The binder covered a mostly helical surface of an alkylhydroperoxidase from Actinomycetes. This surface ran from charged and polar residues near the target's N-terminus, across a hydrophobic patch formed by several helices, to a loop near its C-terminus.

Target sequence: MSRLNIAEAAPASYQALIRSQRAVHDSPLDNALCELVKIRVSQLNGCLFCIDMHTTQARRDGESEQRLHHLAAWHESPLYDERERAALAYAEAVTRCENVGDAQWADLRARFPAEEELGHLVLQVALINALNRLAVPLRTEPLLGSPMA

The binder was a 124-residue nanobody (VHH), which started as: EVQLLESGGGLVQPGGSLRLSCAASGFTFRVSAMSWVRQAPGKGPEWVSGILGYEGDTYYARSVEGRFTISRDNSKNTLYLQMNSLRAEDTAVYYCAKIANWALVGSPDAIQHRGQGTLVTVSS

Folding the sequences together gives this model.
Amino acid sequence: MSRLNIAEAAPASYQALIRSQRAVHDSPLDNALCELVKIRVSQLNGCLFCIDMHTTQARRDGESEQRLHHLAAWHESPLYDERERAALAYAEAVTRCENVGDAQWADLRARFPAEEELGHLVLQVALINALNRLAVPLRTEPLLGSPMA
Amino acid sequence: EVQLLESGGGLVQPGGSLRLSCAASGFTFRVSAMSWVRQAPGKGPEWVSGILGYEGDTYYARSVEGRFTISRDNSKNTLYLQMNSLRAEDTAVYYCAKIANWALVGSPDAIQHRGQGTLVTVSS
Repeated sequence: MSRLNIAEAAPASYQALIRSQRAVHDSPLDNALCELVKIRVSQLNGCLFCIDMHTTQARRDGESEQRLHHLAAWHESPLYDERERAALAYAEAVTRCENVGDAQWADLRARFPAEEELGHLVLQVALINALNRLAVPLRTEPLLGSPMA
Repeated sequence: EVQLLESGGGLVQPGGSLRLSCAASGFTFRVSAMSWVRQAPGKGPEWVSGILGYEGDTYYARSVEGRFTISRDNSKNTLYLQMNSLRAEDTAVYYCAKIANWALVGSPDAIQHRGQGTLVTVSS
């Protein structure tokens, strides 16, 4: 029971957000990494719709159950590489409205030296936060599985 | 109630062409993002192509880009897939799908509704 169908109420602005997310998907930035970032941000923002959808997509794309289960506590898990850890740390800081200090930024930049990848990571974190902040207050119901199962 | 009815599937030789149609009802088609998803026997679903509502930007999986064309006629609530230069690996059941709000146009799992599908067989 969504409070508002935003695609009908504000189609041009809504579609601009979807186009931006598609541009990140089509970029050189690794999509498996993006799914981890999207799931973690959605956990922090309490977006059940987004958690449900992105964990389903990640599993279809070959992500392990153990990595998905550990994601809420990724700091303590050995299952993520240094690029993934840097991306998750950045995503958490931005989502929590914490300062991204110069040392953290330098580390992120070292892990993502290709500026196109780094730019799309920065945009991915902003976009998923925006989508969570639309879906949650509008009470978007989770899909609870795909018709394509 | 959302209904999606695919048609136009059939048997075709490699290099041939088919045009799939999908009649949509029960939702505001003009503003909805739509996609084609296919599933070959024994394989998981594969996103083929998507089209946004409103302006109709189109997107394609790498495997079909340059060969397939997605289009929509909002006055007839109909989605199309023109398939050219067909190959054996294109053999699958093709589903018309309404993409969920907030969902990525390139995902076979972010589908709110799908039709019953239409079979395309590419064989000598």

All structures and effects on binding were computed predictions, not measurements. Residues are numbered sequentially along each chain, not by an antibody scheme. Each variant was built on and compared with the parent sequence, meaning the best design up to that point.

The binder was altered by Y54R in CDR2, and its predicted grip on the target stayed about as it was. Tyr54 had rested against the target's Pro11 and Ala12, whereas arginine reached only Pro11. A hydrogen bond from binder Asn101 to target Asn5 also disappeared. The aromatic ring seemed dispensable, but with nothing gained the parent was kept.

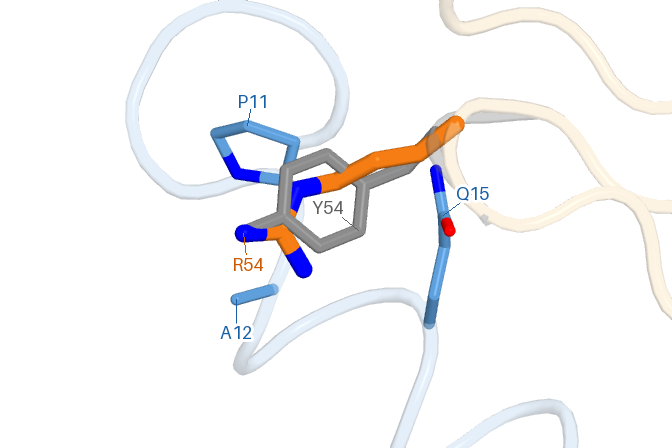
Y54R beside target Pro11, Ala12 and Gln15, with the old side chain in gray, the new one in orange and target residues in blue. Dashes in these pictures mark polar contacts in a single prediction; some don't hold up in repeat predictions, and the text doesn't count them.

With D109H in CDR3, predicted affinity remained near that of the parent sequence. Asp109 had touched the target's Thr56 and formed a salt bridge with its Arg60. Histidine gave up that charge pair and lay against target Gln57 and Arg60, which suggested that packing could stand in for the salt bridge. Aspartate stayed.

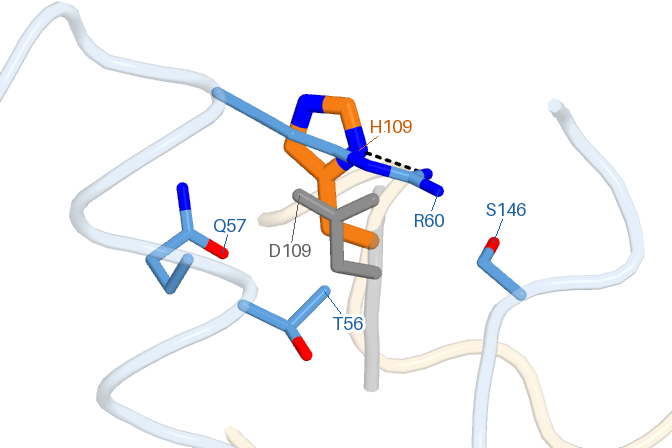
D109H with target Thr56, Gln57, Arg60 and Ser146.

The modelled interface for Y54V was about as good as the parent's. Valine kept the contact with target Pro11 and lost Ala12, while the binder's Val31 also came to touch Pro11. Position 54 thus accepted aromatic, charged and small branched side chains alike, and tyrosine was left in place.

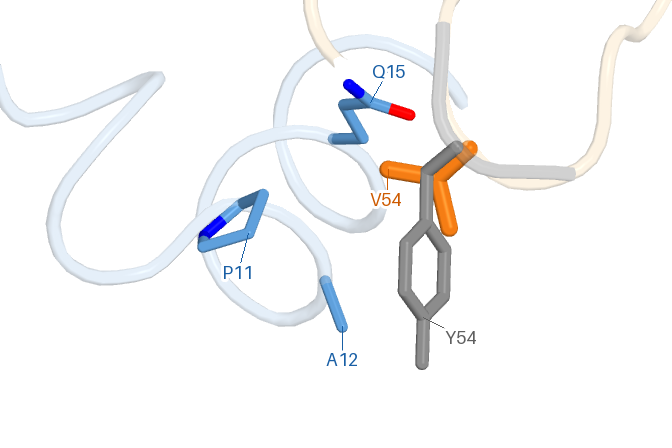
Y54V with target Pro11, Ala12 and Gln15.

The substitution G53R in CDR2 greatly loosened the predicted grip. Gly53 had only grazed the target's Gln15, and the arginine variant could not be placed on the target with confidence, so its contacts were unknown. There may have been no room for a long side chain beside the target helix, or the loop may have needed glycine's flexibility.

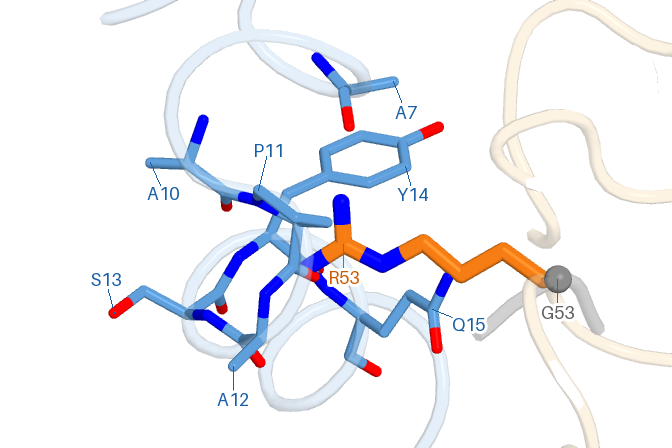
G53R laid onto the parent's pose, with target Ala7 and Ala10 through Gln15.

For H113A, at the end of CDR3, predicted affinity improved over the parent sequence. Histidine and alanine both made only glancing contact with target Pro147, and binder Asn101 lost its hydrogen bond to target Asn5, so the contacts did not explain the gain. This variant became the parent.

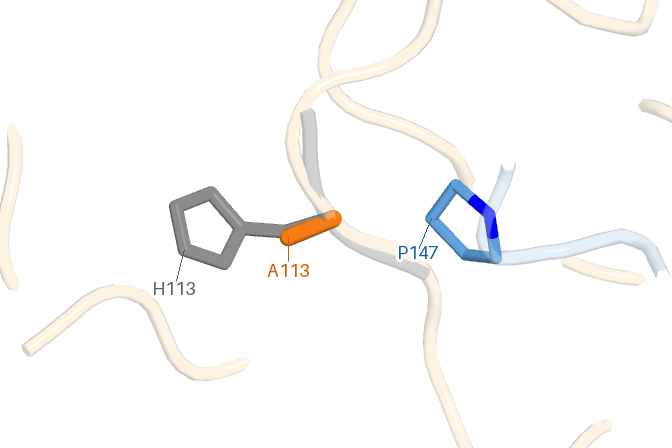
H113A next to target Pro147.

The computed interface for S107M in CDR3 was far worse than the parent's. Ser107 had hydrogen-bonded to the target's Gln57. Methionine lay against that residue and target Met53 but lacked the bond. Elsewhere, the binder's Val31, Pro45 and Ala100 lost touch with target Ala7, Arg60 and Leu143, respectively. The longer side chain probably both removed a useful polar link and shifted how the binder sat.

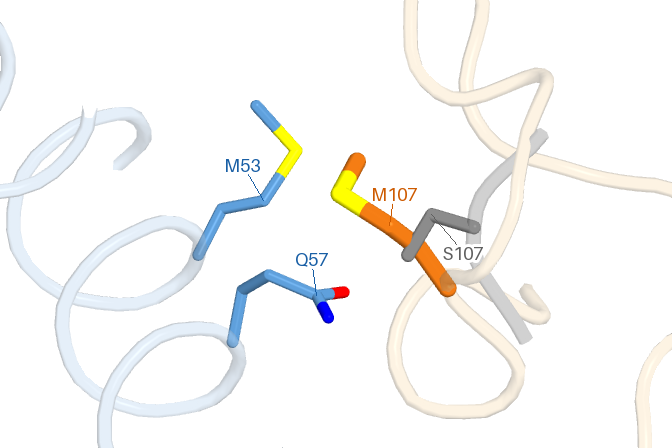
S107M with target Met53 and Gln57.

Changing CDR3 by W102L tightened the binder's predicted hold. Trp102 had occupied the target's hydrophobic patch, contacting Ile6, Tyr14, Phe49, Leu131, Leu134, Ala135 and Thr140. Leucine gave up Ile6, Leu131 and a hydrogen bond to Thr140, but kept the other packing and a backbone hydrogen bond to Tyr14. Binder Asn101 also regained its bond to target Asn5. The smaller hydrophobic side chain may have fitted with less strain, despite touching less. W102L was carried forward alongside H113A.

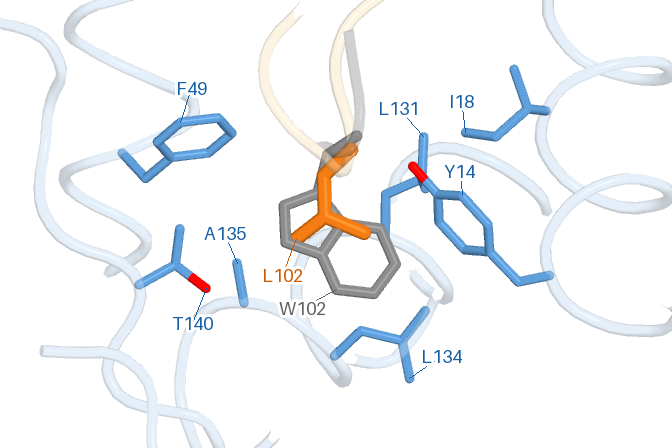
W102L among target Tyr14, Ile18, Phe49, Leu131, Leu134, Ala135 and Thr140.

With L102I, expected affinity fell below that of the new parent. Isoleucine kept the backbone bond to target Tyr14 and the contacts with Leu134 and Ala135, and it added Leu131, but it no longer packed against the target's Tyr14, Phe49 or Thr140. A salt bridge from binder Glu55 to target Arg19 was lost too. Since the two side chains are isomers, shape was the likely cause: isoleucine branches closer to the backbone.

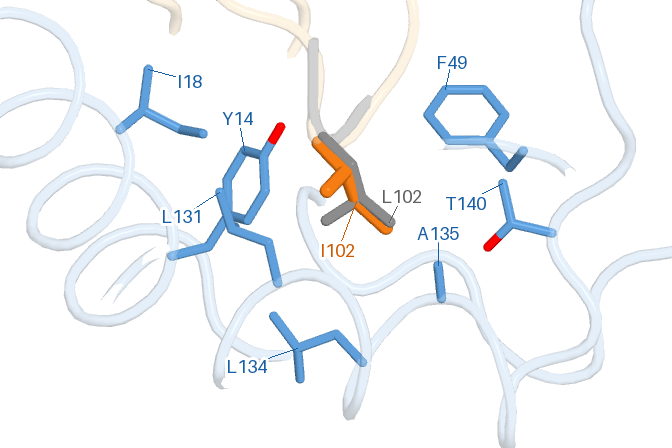
L102I with target Tyr14, Phe49, Leu131, Leu134, Ala135 and Thr140.

The predicted interface for L102D was much poorer than that of the parent sequence. Aspartate retained the backbone bond to target Tyr14, added another hydrogen bond to it and still touched Phe49, but lost the packing against the target's Tyr14, Leu134, Ala135 and Thr140. New contacts from other CDR3 residues did not compensate. Stripping water from a carboxylate in such nonpolar surroundings probably cost more than the extra bond returned.

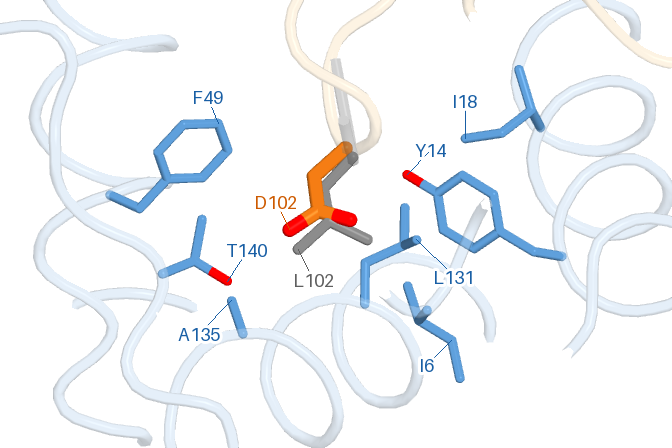
L102D with target Ile6, Tyr14, Phe49, Leu131, Ala135 and Thr140.

When CDR1 was altered by V31Y, the modelled grip hardly changed. Val31 had touched the target's Ala7 and Glu8 and made a backbone hydrogen bond to its Gln15. Tyrosine kept both packing contacts and extended to target Pro11, but lacked the bond. Gain and loss may have cancelled, and valine was retained.

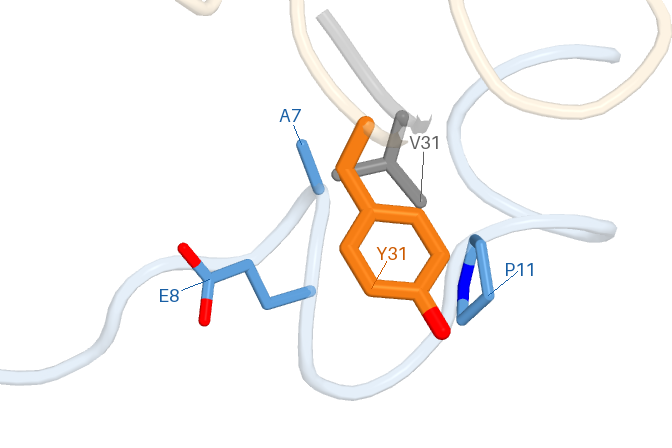
V31Y with target Ala7, Glu8 and Pro11.

For A100M in CDR3, predicted affinity was sharply diminished versus the parent. Ala100 had sat against target Leu143, and methionine reached Phe49 as well. However, binder Ala103 came away from target Met53, and binder Asp109 from target Ser146. The added bulk plausibly pushed other parts of the loop out of position.

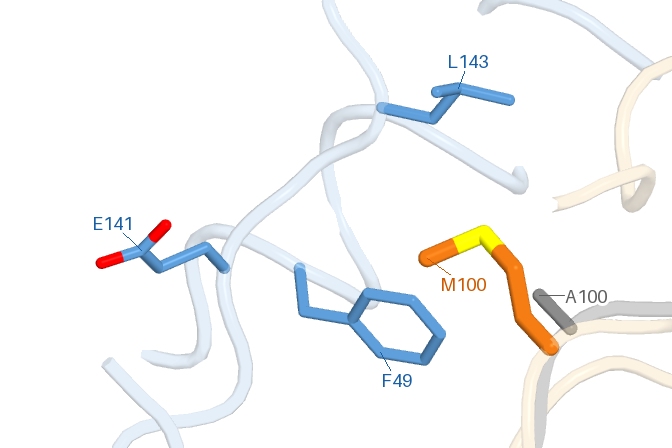
A100M with target Phe49, Glu141 and Leu143.

The modelled interface for L102G was worse than the parent's. Glycine preserved the backbone bond to target Tyr14 but none of leucine's packing, and binder Leu52 lost contact with target Arg19. The setback was smaller than with aspartate, which suggested that leaving the hydrophobic patch unfilled cost less than placing a charge in it.

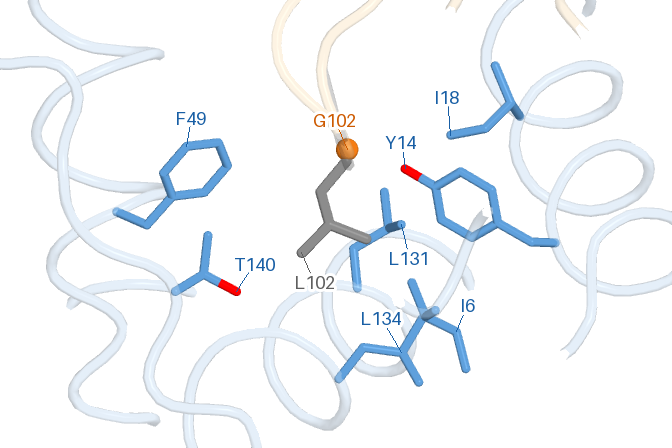
L102G with target Tyr14, Ile18, Phe49, Leu131, Leu134 and Thr140.

The binder, now carrying W102L/H113A, was again altered by D109H, and its predicted grip was essentially unchanged. Histidine replaced the salt bridge to target Arg60 with a hydrogen bond, lost contact with target Thr56 and gained a backbone hydrogen bond to target Ser146. A negative charge appeared unnecessary here in either background, though the parent kept aspartate.

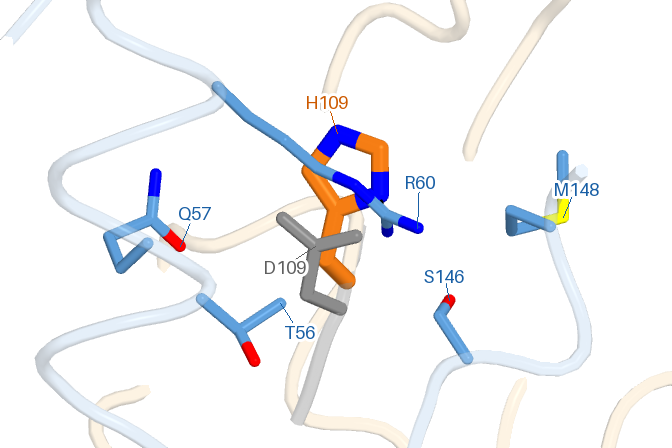
D109H with target Thr56, Gln57, Arg60, Ser146 and Met148.

With N101H in CDR3, computed affinity stayed close to the parent's. Asparagine's hydrogen bond to target Asn5 gave way to packing of the histidine against target Tyr14. That bond had been lost in earlier variants without evident harm, so it probably contributed little. The substitution was not adopted.

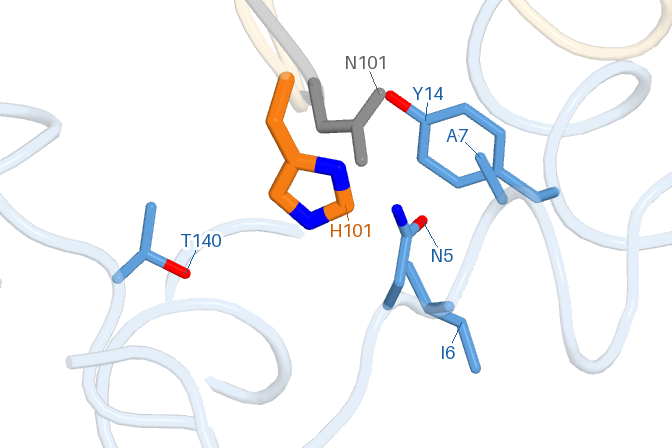
N101H with target Asn5, Ile6, Ala7, Tyr14 and Thr140.

The predicted interface for P108I in CDR3 was better than that of the parent sequence. Pro108 had leaned on target Arg60 alone. Isoleucine kept this contact, reached target Met148 and made a backbone hydrogen bond to target Ser146. Other contacts rearranged: binder Leu102 traded target Phe49 for Leu131, binder Ala100 picked up Phe49, and binder Asp109 exchanged target Ser146 for Gln57. A larger hydrophobic side chain on a less constrained backbone may have suited the target's C-terminal loop. The substitution was kept.

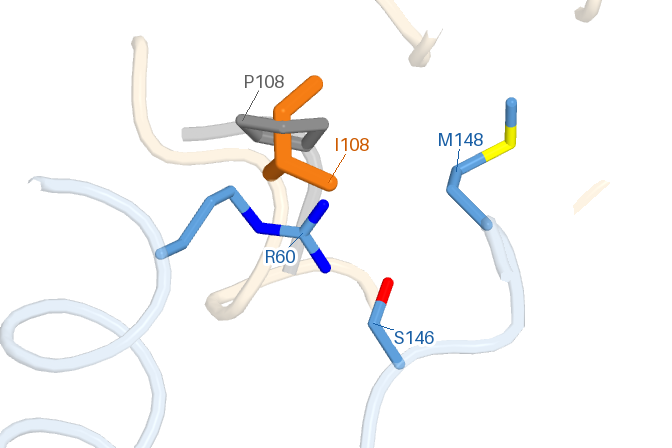
P108I with target Arg60, Ser146 and Met148.

The best design overall carried W102L/P108I/H113A. It had a confidently modelled interface and was predicted to bind far better than the starting nanobody.

Final sequence: EVQLLESGGGLVQPGGSLRLSCAASGFTFRVSAMSWVRQAPGKGPEWVSGILGYEGDTYYARSVEGRFTISRDNSKNTLYLQMNSLRAEDTAVYYCAKIANLALVGSIDAIQARGQGTLVTVSS

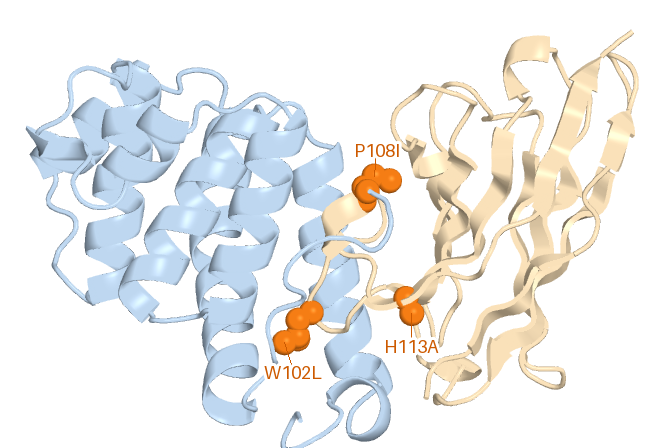
The final complex, with the target in pale blue, the binder in pale orange and the side chains that differ from the start as orange spheres.

Taken together, the predictions favored an interface carried by CDR3. Binder position 102 did best with leucine in the hydrophobic patch around target Tyr14, Leu134 and Ala135. Position 108 preferred isoleucine to proline beside target Arg60 and Met148, and position 113 preferred alanine to histidine, for unclear reasons. Small residues were favored at binder Gly53, Ala100 and Ser107, the last hydrogen-bonding to target Gln57. The final model also had salt bridges from binder Glu55 and Asp57 to target Arg19, and framework packing around target Met148, though no substitution tested these directly. Binder positions 31, 54, 101 and 109 tolerated the replacements tried. The predictions argued against long side chains at 53, 100 and 107, and against tryptophan, isoleucine, glycine or aspartate in place of Leu102.